Substitutions in a minibinder against an N-acetylmuramidase domain

The target is an N-acetylmuramidase domain-containing protein from Gammaproteobacteria.

Target sequence: MNVAERLGCEVASIKAVSEVESSGDAYFSNGKPKMLFEAHIFSRLTSRAYDTTHPSISSRTWNRSLYMGGISEYTRLNKAIELNPNAAIQSASWGRFQIMGFNFKLAGYSTAEAFVEGMFKSERSQLNAFLTFVEKSGLVEHIRDKNWAAFARGYNGSQYQQNQYDLKLEKAYKKYASLKVTS

Starting binder sequence: ESKFLLEFLFRFMFQTLFIDSPEELEEVFEDHLSFLEEIKESPESEEEEEEILSEVKESLEVYAEKFRKRHPDDEKRKLLENFLKKAKEILER

Modelled complex:
């Protein structure tokens, strides 16, 4: 059963949401999932144990200057894995939809490690994780009903009109509905 | 740049709505306040600042609405209200 059938949504609606809510490529050029490591989350999940000894990967507060960006984020992640692998992977956002690793259960995985394996496996696994997260967040009914304003408000927040998310979703839906894709 | 940071922050805040531990939530709220401090200091003009602060205020209202629906208990409600008070103080500086 494909994801559209499982959620009771048109395929065109699923494709529209996937397109509009994507933050770009699913993988870096080296084949690893797009990833951003969050030192303040690592600090929290490790009870501040590394804030003094490893300030580049563990910080009590959010600190924009610690980001390396792009593929180089794996340098920070790998250092954190040496200290606490489970906390490290939970402290990063992963894939095309930038789901935080600590939400692995909402993404449909029993462990953070299984979630990361899914992010490496395929773009389809990343999409399925995102849609499971949306479903468990209570927003699937808006996709099913094609109520794009309600979905955009729920997922993107009150600024959805200023950023035109509802209009982007409607436009993407009409595009995919006109293509008559096989499900 | 500043708009991208706002979208990142509020998607991140949305993903933390499902944390149930009051102790963890209190720490997460401090993280949110740290983000707001950085965003408050990021604009290069008064016009950019006004736009950002308006979007933050509106997004915090949506966040609070979702949080109260998710966490109806008094203990977490008090944590939320303290967070909103501190967030307002940051935004009004």

All structures and binding effects described here come from prediction rather than measurement.

Step 1. The binder takes two substitutions, Phe35 to Leu in helix 2 and Glu55 to Tyr in helix 3. Phe35 rests against target Trp62, while Glu55 only grazes target Gln162. The predicted effect is strongly negative, and the starting design remains the baseline. The variant cannot be placed reliably on the target, and either substitution could be responsible.

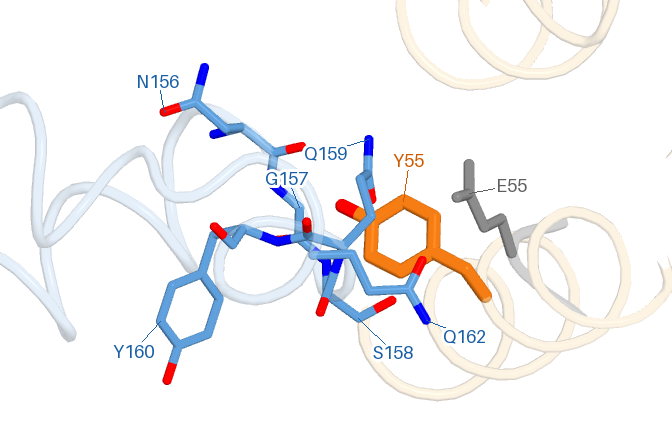
Glu55 to Tyr, overlaid on the baseline pose near target Ser158, Gln159 and Gln162, with the old side chain gray, the new one orange and target residues blue. In every panel, a dashed line is a polar contact in that particular model; the text goes by what most predictions agree on, which may be fewer bonds.

Step 2. Binder Arg11 to Ile replaces a helix 1 residue that has no consistent partner on the target. The variant scores far below the baseline and is dropped. No dependable binding mode emerges, and the contacts do not explain why.

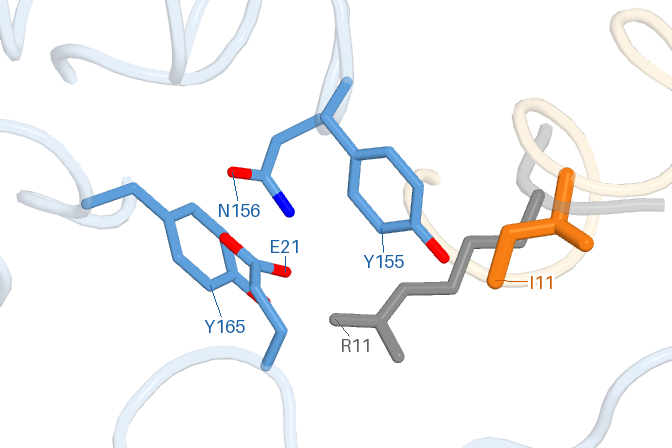
Arg11 to Ile, overlaid on the baseline pose near target Glu21, Tyr155 and Asn156.

Step 3. Lys3 to His in binder helix 1 comes with Ser34 to Ile in helix 2. Lys3 brushes target Gln162; Ser34 lies against target Thr61 and hydrogen-bonds to the backbone of Trp62. The predicted effect is negative, so the baseline stands. The variant's placement is uncertain. Isoleucine lacks serine's hydroxyl, which may matter, but the two substitutions are not separated.

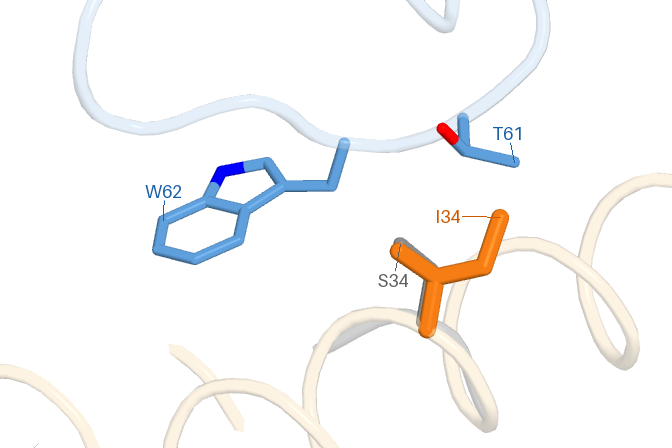
Ser34 to Ile, overlaid on the baseline pose beside target Thr61 and Trp62.

Step 4. Binder Arg11 to Leu is paired with Asp31 to Asn. Arg11 has no regular target contact, whereas Asp31, in helix 2, touches target His40 and forms a salt bridge with Arg44. The pair scores far below the baseline and is discarded, with no convincing complex. Neutral asparagine cannot keep the salt bridge, though step 2 shows that replacing Arg11 can be costly by itself.

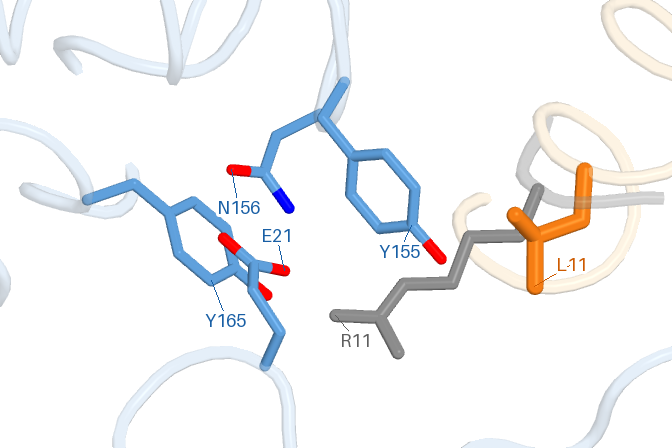
Arg11 to Leu, overlaid on the baseline pose near target Glu21, Tyr155 and Asn156.

Step 5. The binder substitutions are Phe18 to His and Phe35 to Met. Phe18, in the loop after helix 1, contacts target Leu106, Phe133 and Ser137, and Phe35 contacts target Trp62. The predicted effect is positive, and both enter the baseline. His18 retains only Leu106, Met35 stays on Trp62, and binder Val62 now meets target Arg153. A more polar ring may suit the loop, or flexible methionine may fit the tryptophan better.

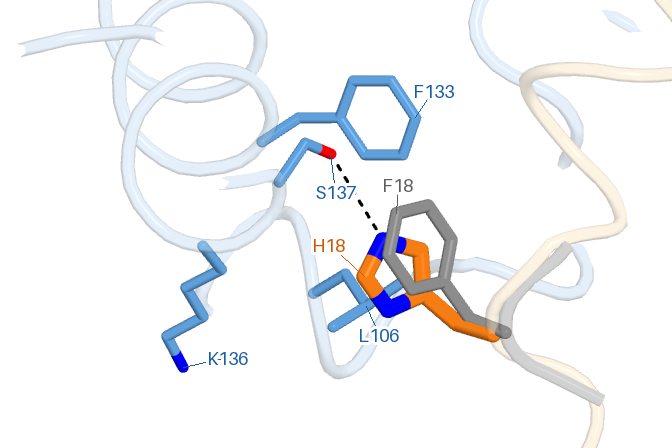
Phe18 to His, with target Leu106, Phe133, Lys136 and Ser137.

Step 6. Binder helix 1 receives Phe10 to His and Phe14 to Leu. Phe10 skims target Asn156 and Gln159; Phe14 sits against target Phe133, Ser137, Leu139 and Tyr155. The variant scores about level with the baseline and is not kept. His10 hydrogen-bonds to the backbone of target Gly154 and Gly157, but Leu14 retains only Phe133 and Tyr155, and binder Phe12 leaves target His40. The new polar contacts may simply offset the lost packing.

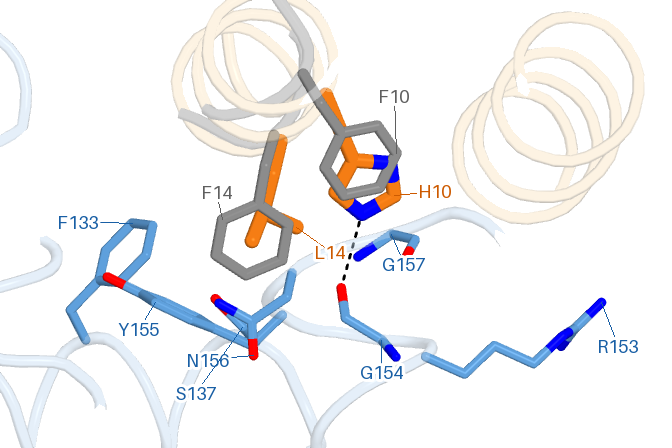
Phe14 to Leu and Phe10 to His, with target Phe133, Ser137 and the stretch from Arg153 to Gly157.

Step 7. Phe14 to Arg and Thr16 to Glu both alter binder helix 1. Phe14 occupies the target patch around Phe133 and Tyr155, and Thr16 touches target Phe102. This variant scores above the baseline and replaces it. Arg14 lies along Tyr155 and hydrogen-bonds to its backbone, while Glu16 keeps Phe102 and adds a salt bridge to target Arg44. Both long side chains combine packing with a polar contact, a plausible source of the gain. Elsewhere, binder Glu65 and Lys66 regain their links to target Arg153 and Gly154.

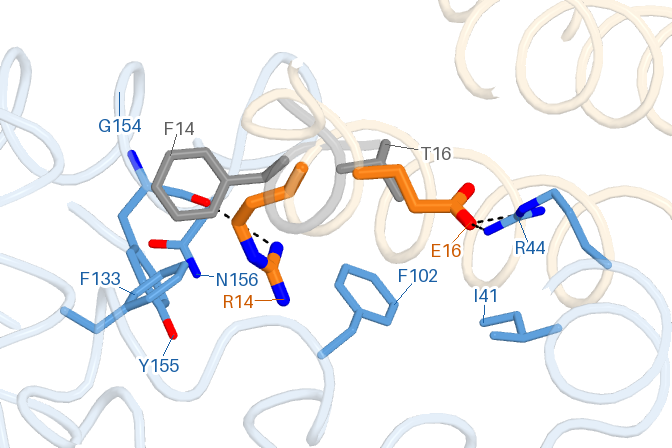
Phe14 to Arg and Thr16 to Glu, with target Arg44, Phe102, Phe133 and Tyr155.

Step 8. Binder Gln15 becomes Thr in helix 1. The glutamine nestles against target Ile99 and Met100 and hydrogen-bonds to Asn103 and the backbone of Gln98 and Met100. The predicted effect is large and negative, leaving the baseline unchanged. No reliable complex is found, probably because threonine is too short to reach those backbone groups.

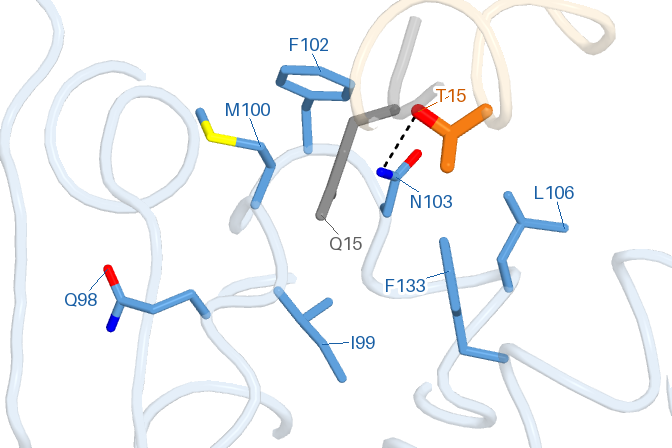
Gln15 to Thr, with target Gln98, Ile99, Met100 and Asn103.

Step 9. Leu5 to Ile changes a residue early in binder helix 1 that leans on target Trp62 and Arg64. The predicted effect is positive, and Ile5 is carried forward. It touches Trp62 alone, and binder Arg11 loses the links to target Glu38 and Ser93 that it has by this stage. These contacts do not account for the improvement.

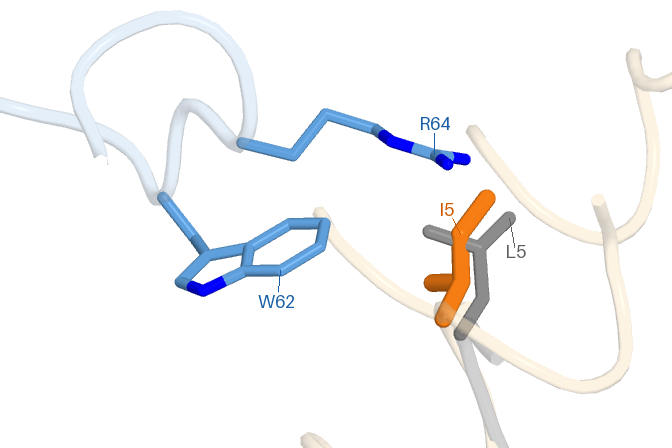
Leu5 to Ile, beside target Trp62 and Arg64.

Step 10. The binder takes Glu16 to His, His18 to Ala and Asp31 to Phe together. Glu16 and Asp31 both form salt bridges with target Arg44, Glu16 also touches target Phe102, and His18 contacts target Leu106. The combination scores far below the baseline and is set aside. It has no well-defined position on the target. Stripping these acids from Arg44 is a likely cause, although the shortened loop residue could contribute.

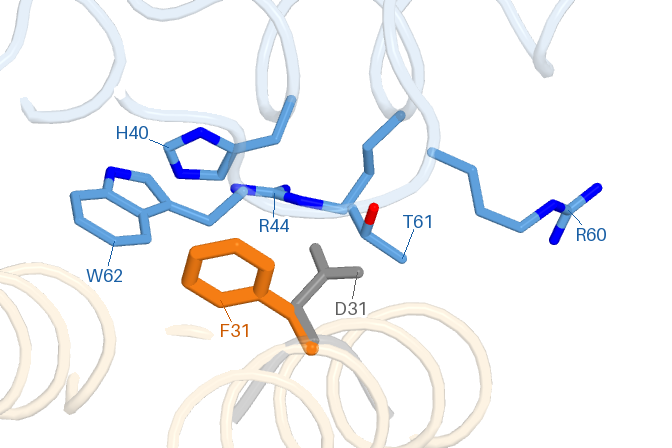
Asp31 to Phe, overlaid on the baseline pose near target His40, Arg44 and Trp62.

Step 11. Glu65 to Arg reverses a charge in binder helix 3, where the glutamate pairs with target Arg153. The predicted effect is essentially neutral, and the baseline keeps Glu65. Arg65 puts a positive charge close to Arg153 at no evident cost, suggesting that this salt bridge contributes little.

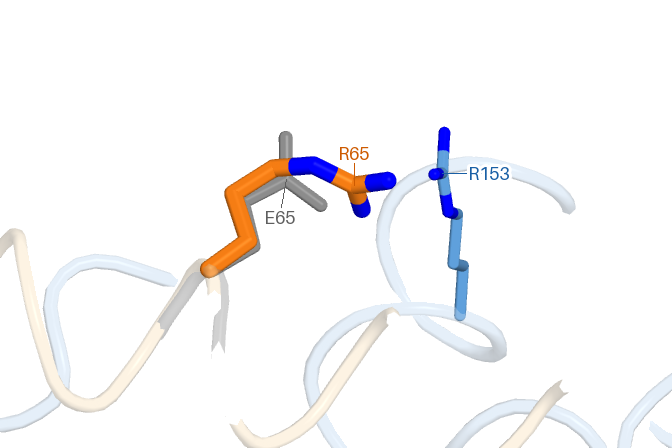
Glu65 to Arg, next to target Arg153.

Step 12. Binder Gln15 to Trp replaces the residue that touches target Ile99 and hydrogen-bonds to Gln98, Met100 and Asn103. The variant scores far below the baseline, so Gln15 stays. Tryptophan spreads over target Ile99, Met100, Phe102, Asn103 and Phe133 but makes none of those hydrogen bonds. Together with the threonine result, this suggests that the site needs an amide at the right reach, and that bulk cannot compensate.

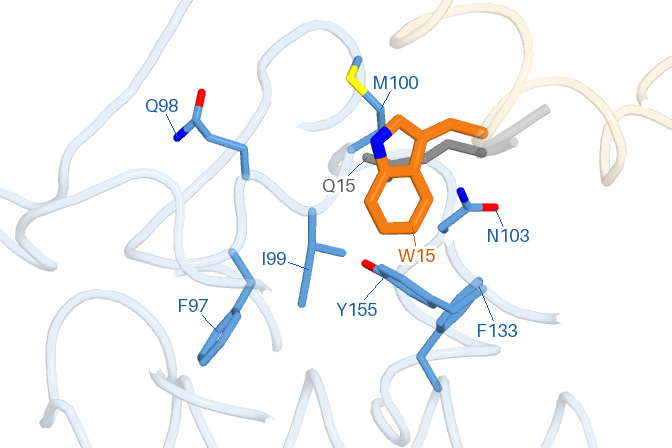
Gln15 to Trp, with target Gln98, Ile99, Met100, Asn103 and Phe133.

Step 13. Binder helix 3 receives Glu61 to Lys and Val62 to Ile. Glu61 has no lasting target contact, and Val62 now only just reaches target Arg153. The predicted effect is positive, and both join the baseline. The larger Ile62 settles against target Arg153 and Ser158, while Lys61 remains unpartnered. Better filling of that gap is plausible, but an effect of the charge reversal cannot be excluded.

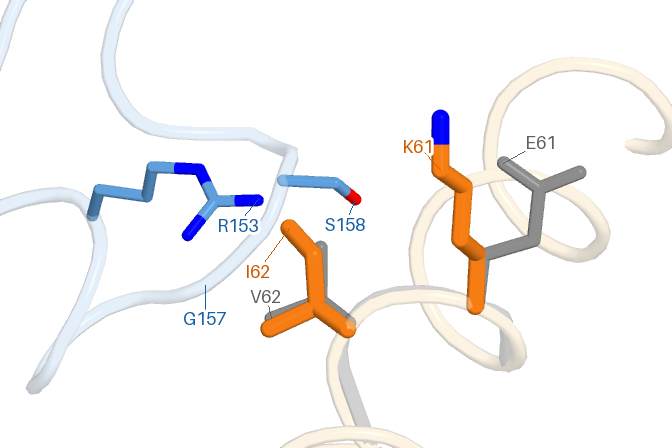
Val62 to Ile and Glu61 to Lys, with target Arg153, Gly157 and Ser158.

Step 14. The binder substitutions are Arg14 to Met, Glu16 to Val and His18 to Phe. Arg14 engages target Tyr155, Glu16 engages Arg44 and Phe102, and His18 touches Leu106 and Phe133. Here the predicted effect is strongly negative, and none is retained. The variant's binding mode is unresolved. All three replacements are nonpolar, so the lost salt bridge and backbone hydrogen bond are reasonable suspects.

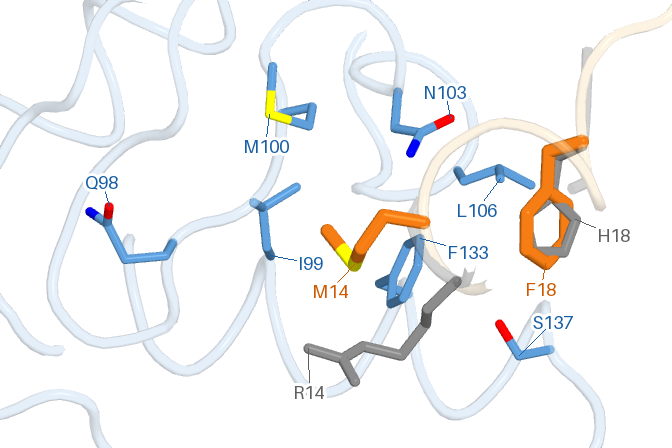
His18 to Phe and Arg14 to Met, overlaid on the baseline pose near target Asn103, Leu106, Phe133 and Ser137.

Step 15. The binder takes Phe4 to Tyr, Arg11 to Phe and Glu38 to Gln. Phe4 lies on target Trp62 and Arg64, Arg11 is again seen pairing with target Glu38 and Ser93, and the binder's own Glu38, in helix 2, grazes Trp62. The trio scores above the baseline and is adopted. Tyr4 keeps the same partners, Phe11 fits against target Ser93, Gln98 and Met100, and Gln38 hydrogen-bonds to the Trp62 backbone. A flat ring may suit position 11 better than the branched isoleucine and leucine tried earlier, but the surrounding sequence has changed and no single substitution can be credited.

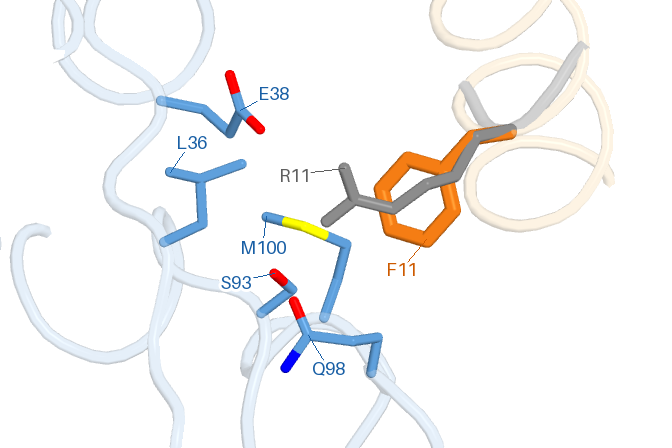
Arg11 to Phe, with target Leu36, Glu38, Ser93, Gln98 and Met100.

Step 16. Binder Glu16 to Leu replaces the side chain that bridges to target Arg44 and touches Phe102. On its own it scores far below the baseline and is rejected, with no trustworthy placement. Histidine and valine here also belonged to poorly scoring variants, so the charge probably matters. It is not an absolute requirement, since the early designs dock with threonine.

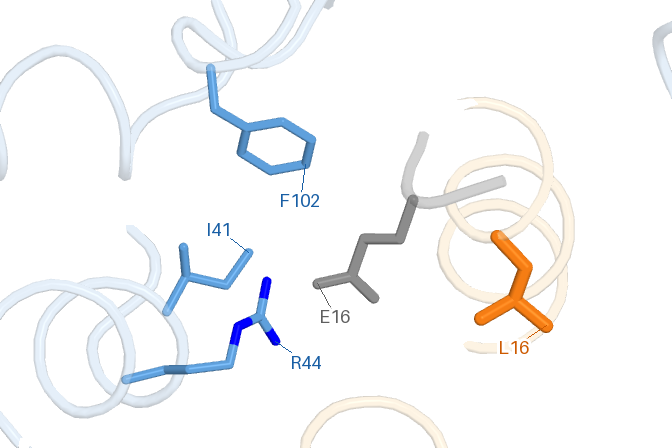
Glu16 to Leu, overlaid on the baseline pose near target Ile41, Arg44 and Phe102.

Step 17. Phe10 to Tyr adds a hydroxyl to a binder ring that lightly brushes target Ser158 and Gln161. The predicted effect is negligible, and Phe10 stays. The tyrosine finds no consistent partner, as might be expected at the rim of the interface.

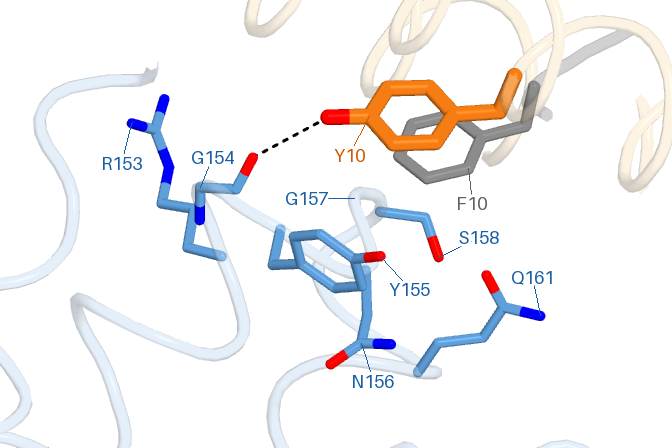
Phe10 to Tyr, near target Arg153 through Ser158 and Gln161.

Step 18. Phe8 to Lys alters a binder helix 1 residue seated against target Leu36, Trp62 and Tyr67. The variant scores about the same as the baseline and is not taken up. Lys8 gives up Leu36 but stays against both aromatic rings, hydrogen-bonds to Tyr67 and forms a salt bridge with target Glu38. Polar contacts appear to make up for the lost hydrophobic surface.

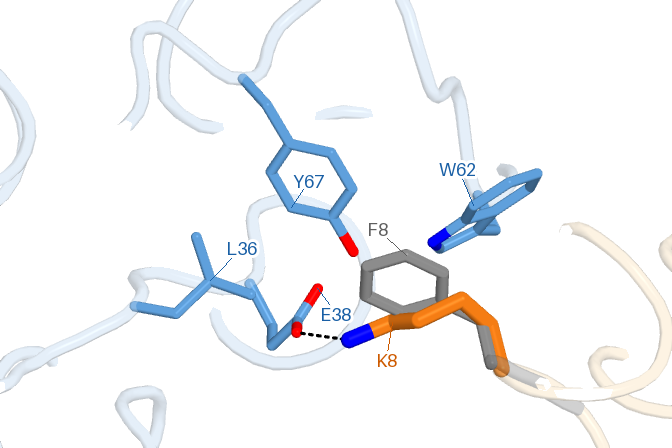
Phe8 to Lys, with target Leu36, Glu38, Trp62 and Tyr67.

The best design is the baseline from step 15, which carries the substitutions of steps 5, 7, 9, 13 and 15. It scores far above the starting design, and its interface is predicted with confidence.

Final binder sequence: ESKYILEFLFFFMRQELHIDSPEELEEVFEDHLSMLEQIKESPESEEEEEEILSEVKESLKIYAEKFRKRHPDDEKRKLLENFLKKAKEILER

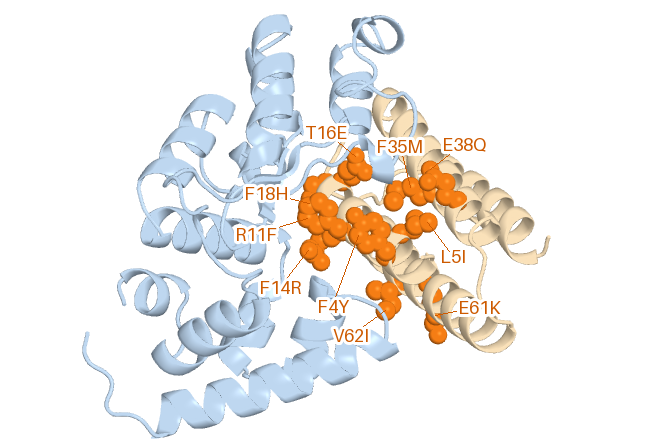
The final complex, with the target pale blue, the binder pale orange and side chains that differ from the start as orange spheres.

Against this target, the predictions most clearly favor two polar anchors on binder helix 1. Gln15 hydrogen-bonds to target Met100 and Asn103, and Glu16 pairs with target Arg44, alongside binder Glu24 and Asp31. Next to the anchors, the favored design has Arg14 on target Tyr155 and His18 on Leu106 and Ser137, though neither was tested alone.

Aromatic and aliphatic side chains supply the surrounding packing. Binder Tyr4, Ile5, Phe8, Phe12 and Met35 gather around target Trp62, whose backbone bonds to binder Gln38. Binder Phe11 covers target Gln98 and Met100, and Ile62 fits against target Arg153, Gly157 and Ser158. Of these, only Ile5 has an isolated predicted benefit. Binder positions 8, 10 and 65 tolerate the alternatives tried.

The predictions argue against shortening or enlarging Gln15, making position 16 hydrophobic, or putting isoleucine at position 11. More tentatively, they discourage leucine at position 11 and removing the charge of Asp31.